The target is 5-carboxymethyl-2-hydroxymuconate isomerase from Holophagaceae, an enzyme of a family that helps bacteria break down aromatic compounds. The binder is an antibody Fv, with a heavy chain (H:) and a light chain (L:). Everything told here was computed, not measured: a prediction model's view of the interface, rather than a laboratory assay, decided whether each mutant counted as better or worse. Residues are numbered sequentially along each chain, not by an antibody scheme.

Target sequence: MPHTTLEYTPTIAEQPDFQAFWEQLHRFLSEDCPFHLKDIKSRAYRCDEFRMAGGARDLAFVHLTILVLEGRDEATLTKVGQGALDLLKAHFARSLETLQADLTVEVRGMRKDCYFKATSVKAP

Starting design: VH: EVQLQQSGPELVRPGASMKISCKASGYTFLVYSMNWVKQSHGKNLEWIGLIWPSAGVASYNQKFKGKATLTVDKSSSTAYMELLSLTSEDSAVYYCARSAYSSGGYRGLPYWGQGTTLTVSS VL: QAVVTQESALTTSPGETVTLTCRSSTGAITEEKYVNWVQEKPDHLFTGLIGGTSNRVPGVPARFSGSLIGDKAALTITGAQTEDEAIYFCALRYKERSVFGGGTKLTVL

The starting design sat on one helix of the target, running from Asp86 to Thr98, and on the residues just after it. Target Glu97 was the busiest point. H:Ser33, H:Ser99 and H:Arg107 hydrogen-bonded to it, L:Arg93 formed a salt bridge with it, and H:Trp52 and H:Tyr101 lay against it.

Other contacts spread out from there. H:Val31 rested on target Lys89 and Ala90, and H:Ser54 also touched Ala90. H:Trp52 covered Ala93 and Arg94, while H:Tyr101 reached Leu96. H:Arg107 also hydrogen-bonded to the backbone of Leu99. On the light chain, L:Glu96 paired with target Arg94, and L:Lys95 leaned on Thr98. This design was the first lead.

Mutant 1: L:E96D

The substitution L:E96D, in CDR-L3, decreased predicted affinity, so the starting design remained the current lead. L:Glu96 had formed a salt bridge with target Arg94, and L:Asp96 formed the same one. Charge was therefore preserved, and the contacts alone did not account for the loss. Aspartate is one carbon shorter than glutamate, so a less comfortable reach to the arginine is a possible reason.

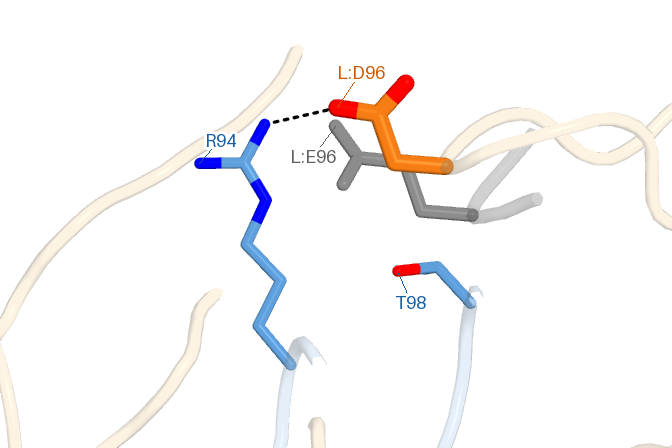
L:E96D in close-up, with the old side chain in gray, the new one in orange, and target Arg94 and Thr98 in blue. Dashes in these pictures mark polar contacts in a single prediction; the text goes by what most predictions agree on, which may be fewer bonds.

Mutant 2: H:W52E

With H:W52E, in CDR-H2, predicted affinity was far lower, and the lead did not change. H:Trp52 had spread its large aromatic side chain over target Ala93, Arg94 and Glu97. For H:Glu52 the model gave no placement it could trust, so no new contacts could be read. The likely trouble was the loss of that broad surface, together with a second negative charge arriving near Glu97.

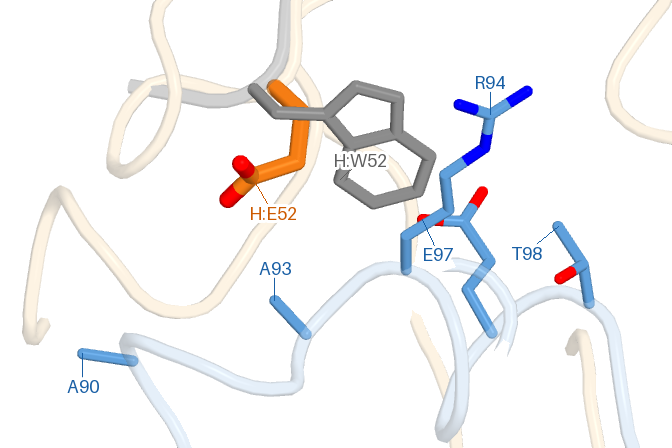
H:W52E laid onto the earlier design's pose, with target Ala90, Ala93, Arg94, Glu97 and Thr98.

Mutant 3: L:R93H

L:R93H, a CDR-L3 substitution, brought a large decrease in predicted affinity and was not kept. L:Arg93 had made a salt bridge with target Glu97, joining a positive charge to a negative one. No reliable pose emerged for L:His93. Histidine is shorter than arginine and often uncharged near neutral pH, so it was probably a poorer partner for the glutamate.

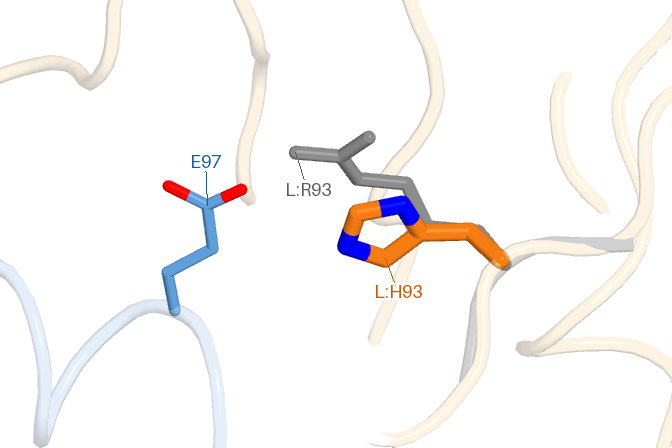
L:R93H laid onto the earlier design's pose, with target Glu97.

Mutant 4: H:Y101M

Predicted affinity was lower with H:Y101M, in CDR-H3, and the starting design still led. H:Tyr101 had lain against target Leu96 and Glu97, whereas H:Met101 kept only Leu96. Nearby, H:Arg107 lost its hydrogen bond to the backbone of Leu99. Methionine is greasy and flexible, which suits a leucine but offers little to a charged glutamate; that may explain part of the drop.

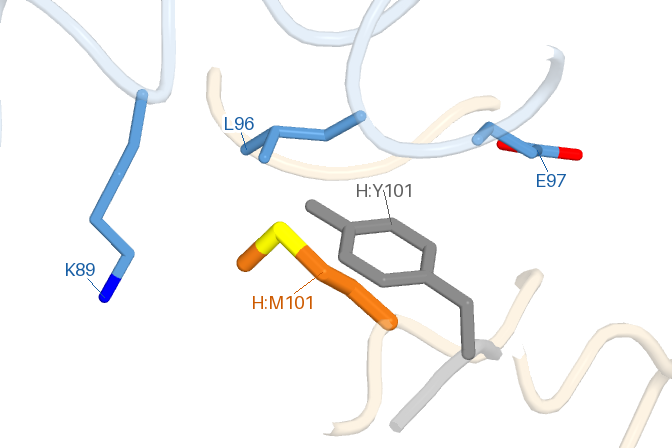
H:Y101M in close-up, with target Lys89, Leu96 and Glu97.

Mutant 5: H:V31F

The substitution H:V31F, in CDR-H1, gave a large increase in predicted affinity and became the current lead. H:Val31 had rested on target Lys89 and Ala90. H:Phe31 held both and extended to Asp86, while its neighbor H:Leu30 now packed against Ala90. The bigger aromatic side chain probably covered more of the helix than valine could.

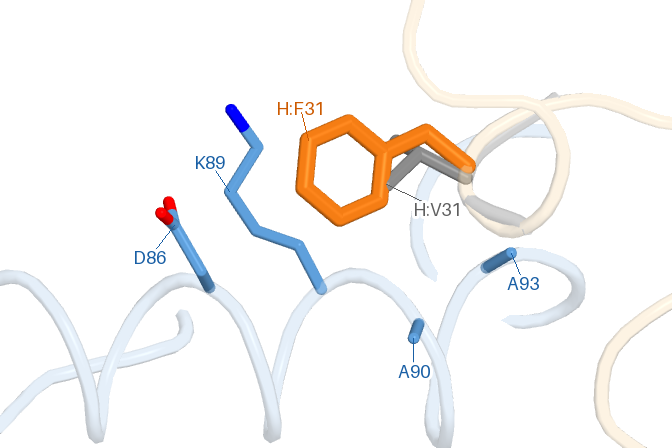
H:V31F in close-up, with target Asp86, Lys89, Ala90 and Ala93.

Mutant 6: H:S33Y

H:S33Y, also in CDR-H1 and built on the lead with H:Phe31, made predicted affinity far lower. It was set aside. H:Ser33 had hydrogen-bonded to target Glu97. Tyrosine also carries a hydroxyl, yet the model found no dependable pose for H:Tyr33. Size was the plainest difference: a small residue had been replaced by a bulky one in a crowded part of the interface.

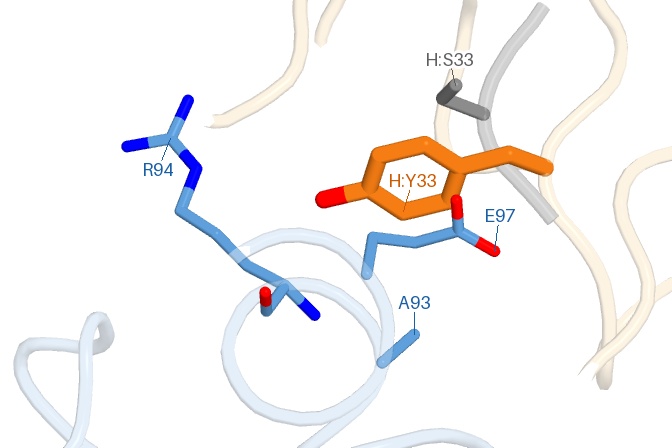
H:S33Y in close-up, with target Ala93, Arg94 and Glu97.

Mutant 7: H:F31L

Replacing the lead's phenylalanine through H:F31L, in CDR-H1, caused a large decrease in predicted affinity, and H:Phe31 stayed. H:Leu31 still packed against target Lys89 and Ala90 but no longer met Asp86. Leucine is strongly hydrophobic, so greasiness alone did not seem to be enough here. The size and flat ring of phenylalanine were the likelier advantage.

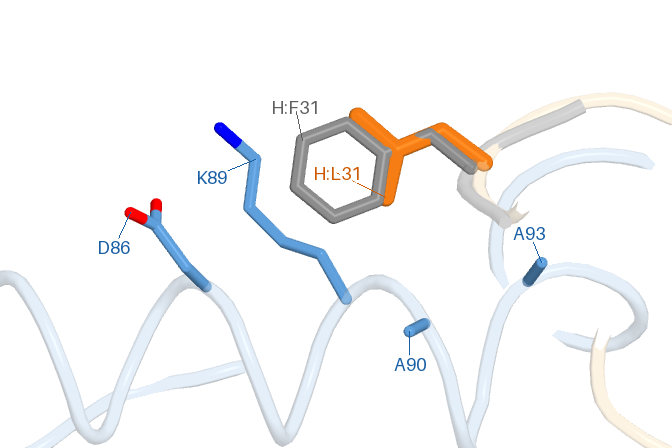
H:F31L in close-up, with target Asp86, Lys89, Ala90 and Ala93.

Mutant 8: H:S99R

With H:S99R, in CDR-H3, predicted affinity fell by a large margin, and the current lead was unchanged. H:Ser99 had hydrogen-bonded to target Glu97. A positive arginine might look like a natural match for that negative charge, but H:Arg99 was given no trustworthy pose. Its long side chain may simply have been too large for the space that serine occupied.

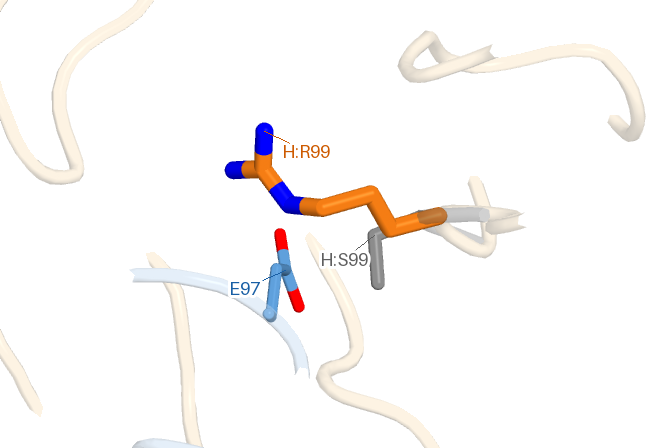
H:S99R laid onto the earlier design's pose, with target Glu97.

Mutant 9: H:S54K

H:S54K, in CDR-H2, decreased predicted affinity and was not carried forward. H:Ser54 had touched target Ala90. H:Lys54 kept that contact, added packing against His91 and gained a hydrogen bond to Gln24. On paper the interface had grown, so the contacts did not explain the result. The lesson is a general one: more contacts do not guarantee a better prediction.

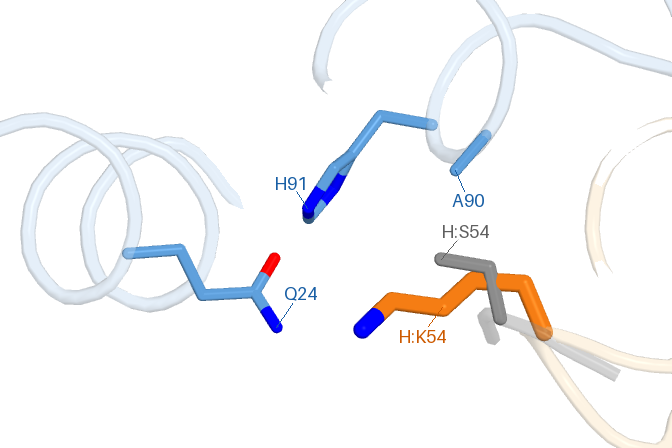
H:S54K in close-up, with target Gln24, Ala90 and His91.

Mutant 10: H:Y101V

Predicted affinity was essentially unchanged by H:Y101V, in CDR-H3, and the lead kept its tyrosine. H:Tyr101 had touched target Leu96 and Glu97; H:Val101 kept only Glu97. Elsewhere, the backbone of H:Ser33 gained a hydrogen bond to Glu97, while H:Leu30 lost its packing on Ala90. These gains and losses may have roughly balanced. Unlike methionine at this position, valine held on to the glutamate.

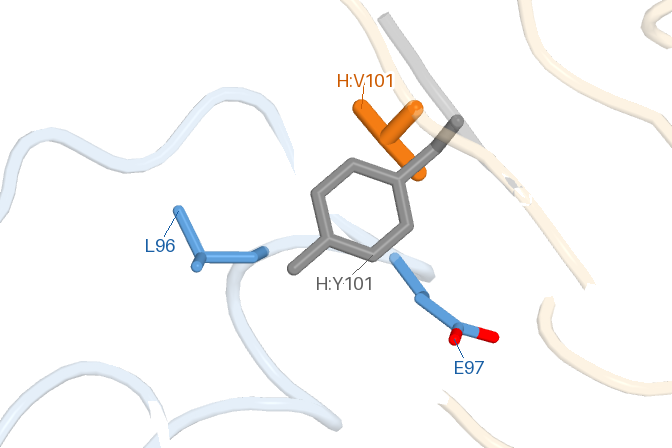
H:Y101V in close-up, with target Leu96 and Glu97.

Mutant 11: H:S99H

The CDR-H3 substitution H:S99H increased predicted affinity, and the mutant became the current lead, now carrying both H:Phe31 and H:His99. H:Ser99 had hydrogen-bonded to target Glu97; H:His99 packed against that residue instead. The backbone of H:Ser33 also gained a hydrogen bond to Glu97. In exchange, H:Leu30 lost its packing on Ala90 and H:Trp52 its packing on Glu97. Histidine's ring, larger than serine but shorter in reach than arginine, may have been a suitable size for this spot.

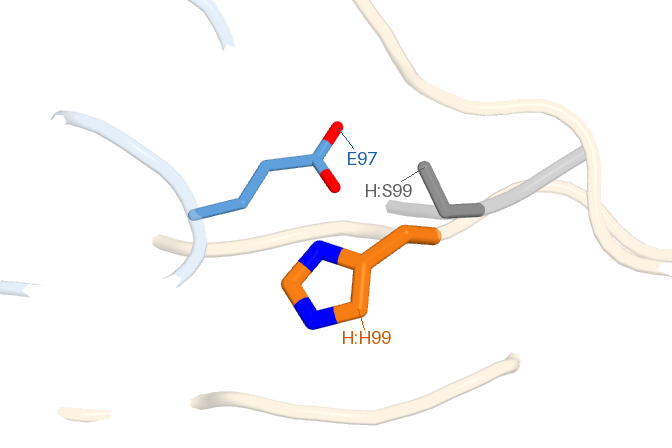
H:S99H in close-up, with target Glu97.

Mutant 12: H:L30Y

H:L30Y, in CDR-H1, left predicted affinity lower than that of the current lead, so H:Leu30 was retained. The leucine had made only slight contact with target Ala90 and Ala93, and H:Tyr30 made only slight contact with Ala90. The larger side chain thus brought no visible gain. With so little contact before or after, the cause of the decrease remained unclear.

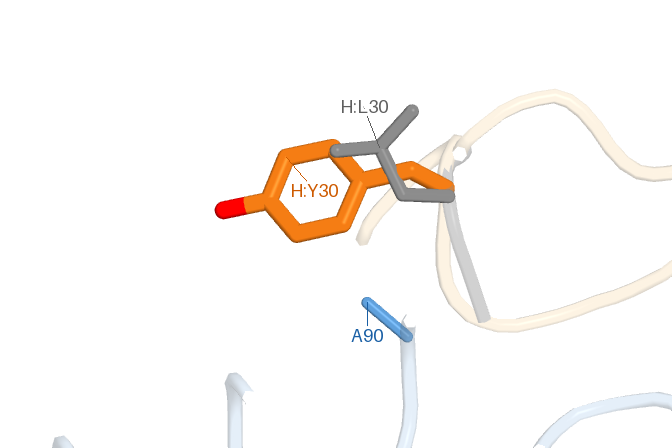
H:L30Y in close-up, with target Ala90.

Mutant 13: H:Y32M

Predicted affinity decreased with H:Y32M, in CDR-H1, and the lead stood. Both H:Tyr32 and H:Met32 only grazed target Glu97. H:Trp52 even gained a hydrogen bond to that glutamate, so the listed contacts did not explain the loss. One possibility was that the position favored an aromatic ring, which methionine lacks.

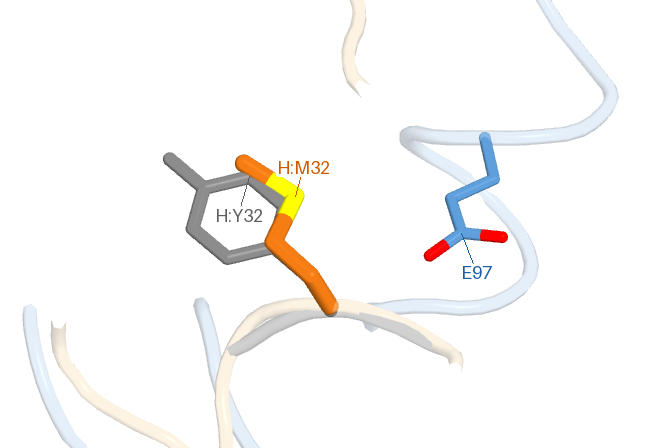
H:Y32M in close-up, with target Glu97.

Mutant 14: H:Y32F

H:Y32F, at the same CDR-H1 position, made no real difference to predicted affinity, and the lead was kept as it was. H:Phe32 grazed target Glu97 just as H:Tyr32 had. Phenylalanine keeps tyrosine's ring but lacks its hydroxyl, so the hydroxyl appeared to matter little. Set beside the methionine mutant, this result fitted a preference for an aromatic residue.

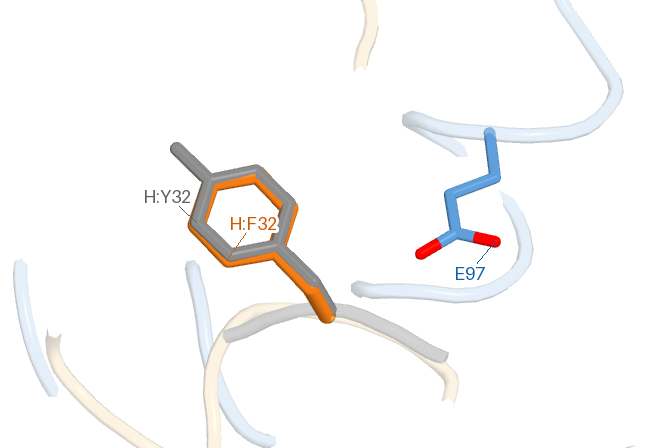
H:Y32F in close-up, with target Glu97.

Mutant 15: H:S33A

A large decrease in predicted affinity followed H:S33A, in CDR-H1, and H:Ser33 remained. In the current lead this serine hydrogen-bonded to target Glu97 through both its side chain and its backbone. Alanine is similarly small but has no hydroxyl, and the model settled on no credible pose for it. Losing the side-chain hydrogen bond was the probable reason.

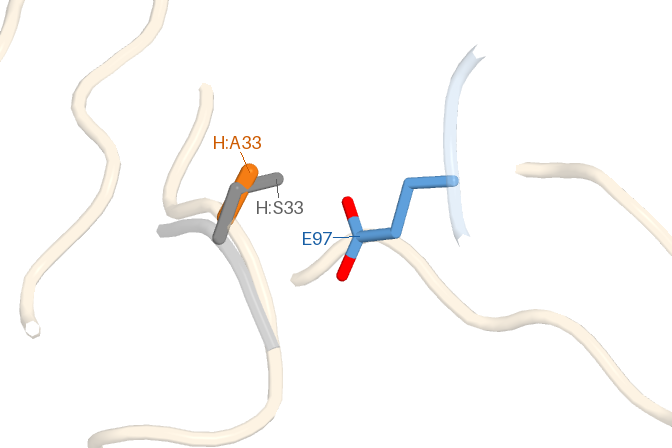
H:S33A in close-up, with target Glu97.

Mutant 16: H:F31V

H:F31V, which returned the starting residue to CDR-H1 while keeping H:His99, made predicted affinity far lower. The lead held on to phenylalanine. H:Phe31 had covered target Asp86, Lys89 and Ala90, but H:Val31 reached only Lys89. The salt bridge between L:Arg93 and Glu97 was also lost. Valine's smaller surface probably contributed, as it had seemed to in the starting design.

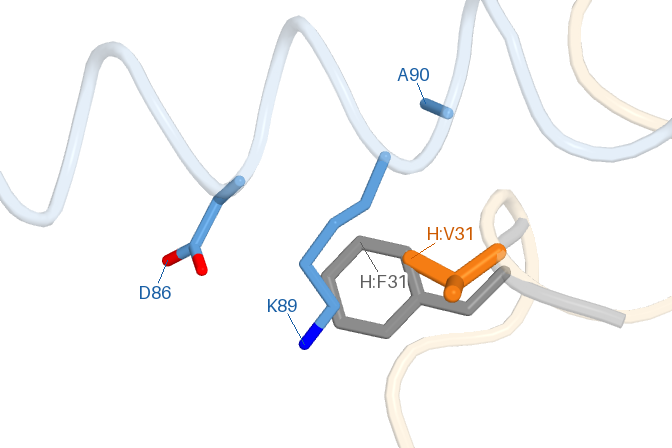
H:F31V in close-up, with target Asp86, Lys89 and Ala90.

Mutant 17: H:Y101L

With H:Y101L, in CDR-H3, predicted affinity was lower, and the lead was not replaced. H:Tyr101 had packed against target Leu96 and Glu97, and H:Leu101 kept only Leu96. Methionine had shown the same pattern. A purely greasy side chain that met the leucine but not the glutamate appeared to be a poor trade here.

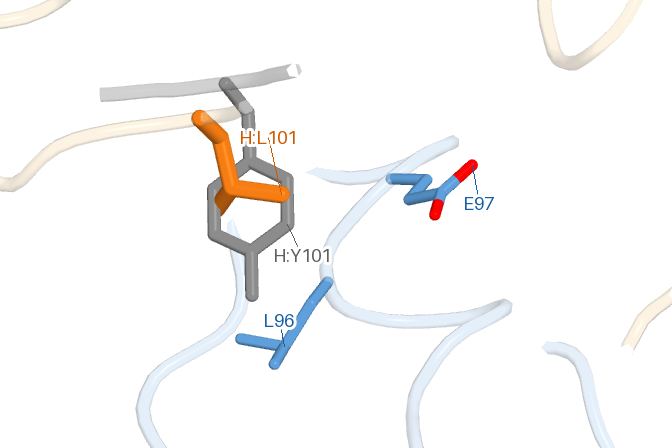
H:Y101L in close-up, with target Leu96 and Glu97.

The best design

The overall best was the lead carrying H:V31F and H:S99H, with predicted affinity far higher than that of the starting design.

Final design: VH: EVQLQQSGPELVRPGASMKISCKASGYTFLFYSMNWVKQSHGKNLEWIGLIWPSAGVASYNQKFKGKATLTVDKSSSTAYMELLSLTSEDSAVYYCARHAYSSGGYRGLPYWGQGTTLTVSS VL: QAVVTQESALTTSPGETVTLTCRSSTGAITEEKYVNWVQEKPDHLFTGLIGGTSNRVPGVPARFSGSLIGDKAALTITGAQTEDEAIYFCALRYKERSVFGGGTKLTVL

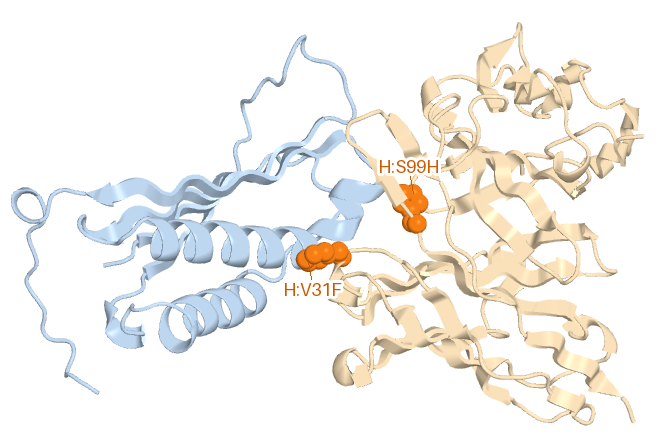
The whole final complex, with the target in pale blue, the binder in pale orange, and the changed side chains, H:Phe31 and H:His99, as orange spheres.

What this target wants from a binder

The predictions favored a binder that crowded around target Glu97 and also covered the helix leading up to it.

At H:31, they favored phenylalanine. Valine and leucine were both far worse, so a large aromatic side chain over Asp86, Lys89 and Ala90 looked valuable. At H:33, they favored serine, small and able to hydrogen-bond to Glu97; tyrosine and alanine each failed. At H:99, histidine was preferred to serine, while arginine was strongly disfavored, so a positive charge near Glu97 was no guarantee of success.

H:Trp52 and L:Arg93 were each tested only once, but both losses were large. Broad aromatic cover and a positive partner for Glu97 were therefore worth keeping. At L:96, glutamate was favored over aspartate opposite Arg94.

H:101 tolerated valine but not methionine or leucine, which suggested that contact with Glu97 mattered more than contact with Leu96. H:32 accepted either tyrosine or phenylalanine, but not methionine. At H:30 and H:54, the single replacements tried, tyrosine and lysine, were disfavored for reasons the contacts did not show.

The predictions advised against bulk at H:33, a negative charge at H:52, and the assumption that an added contact always helps.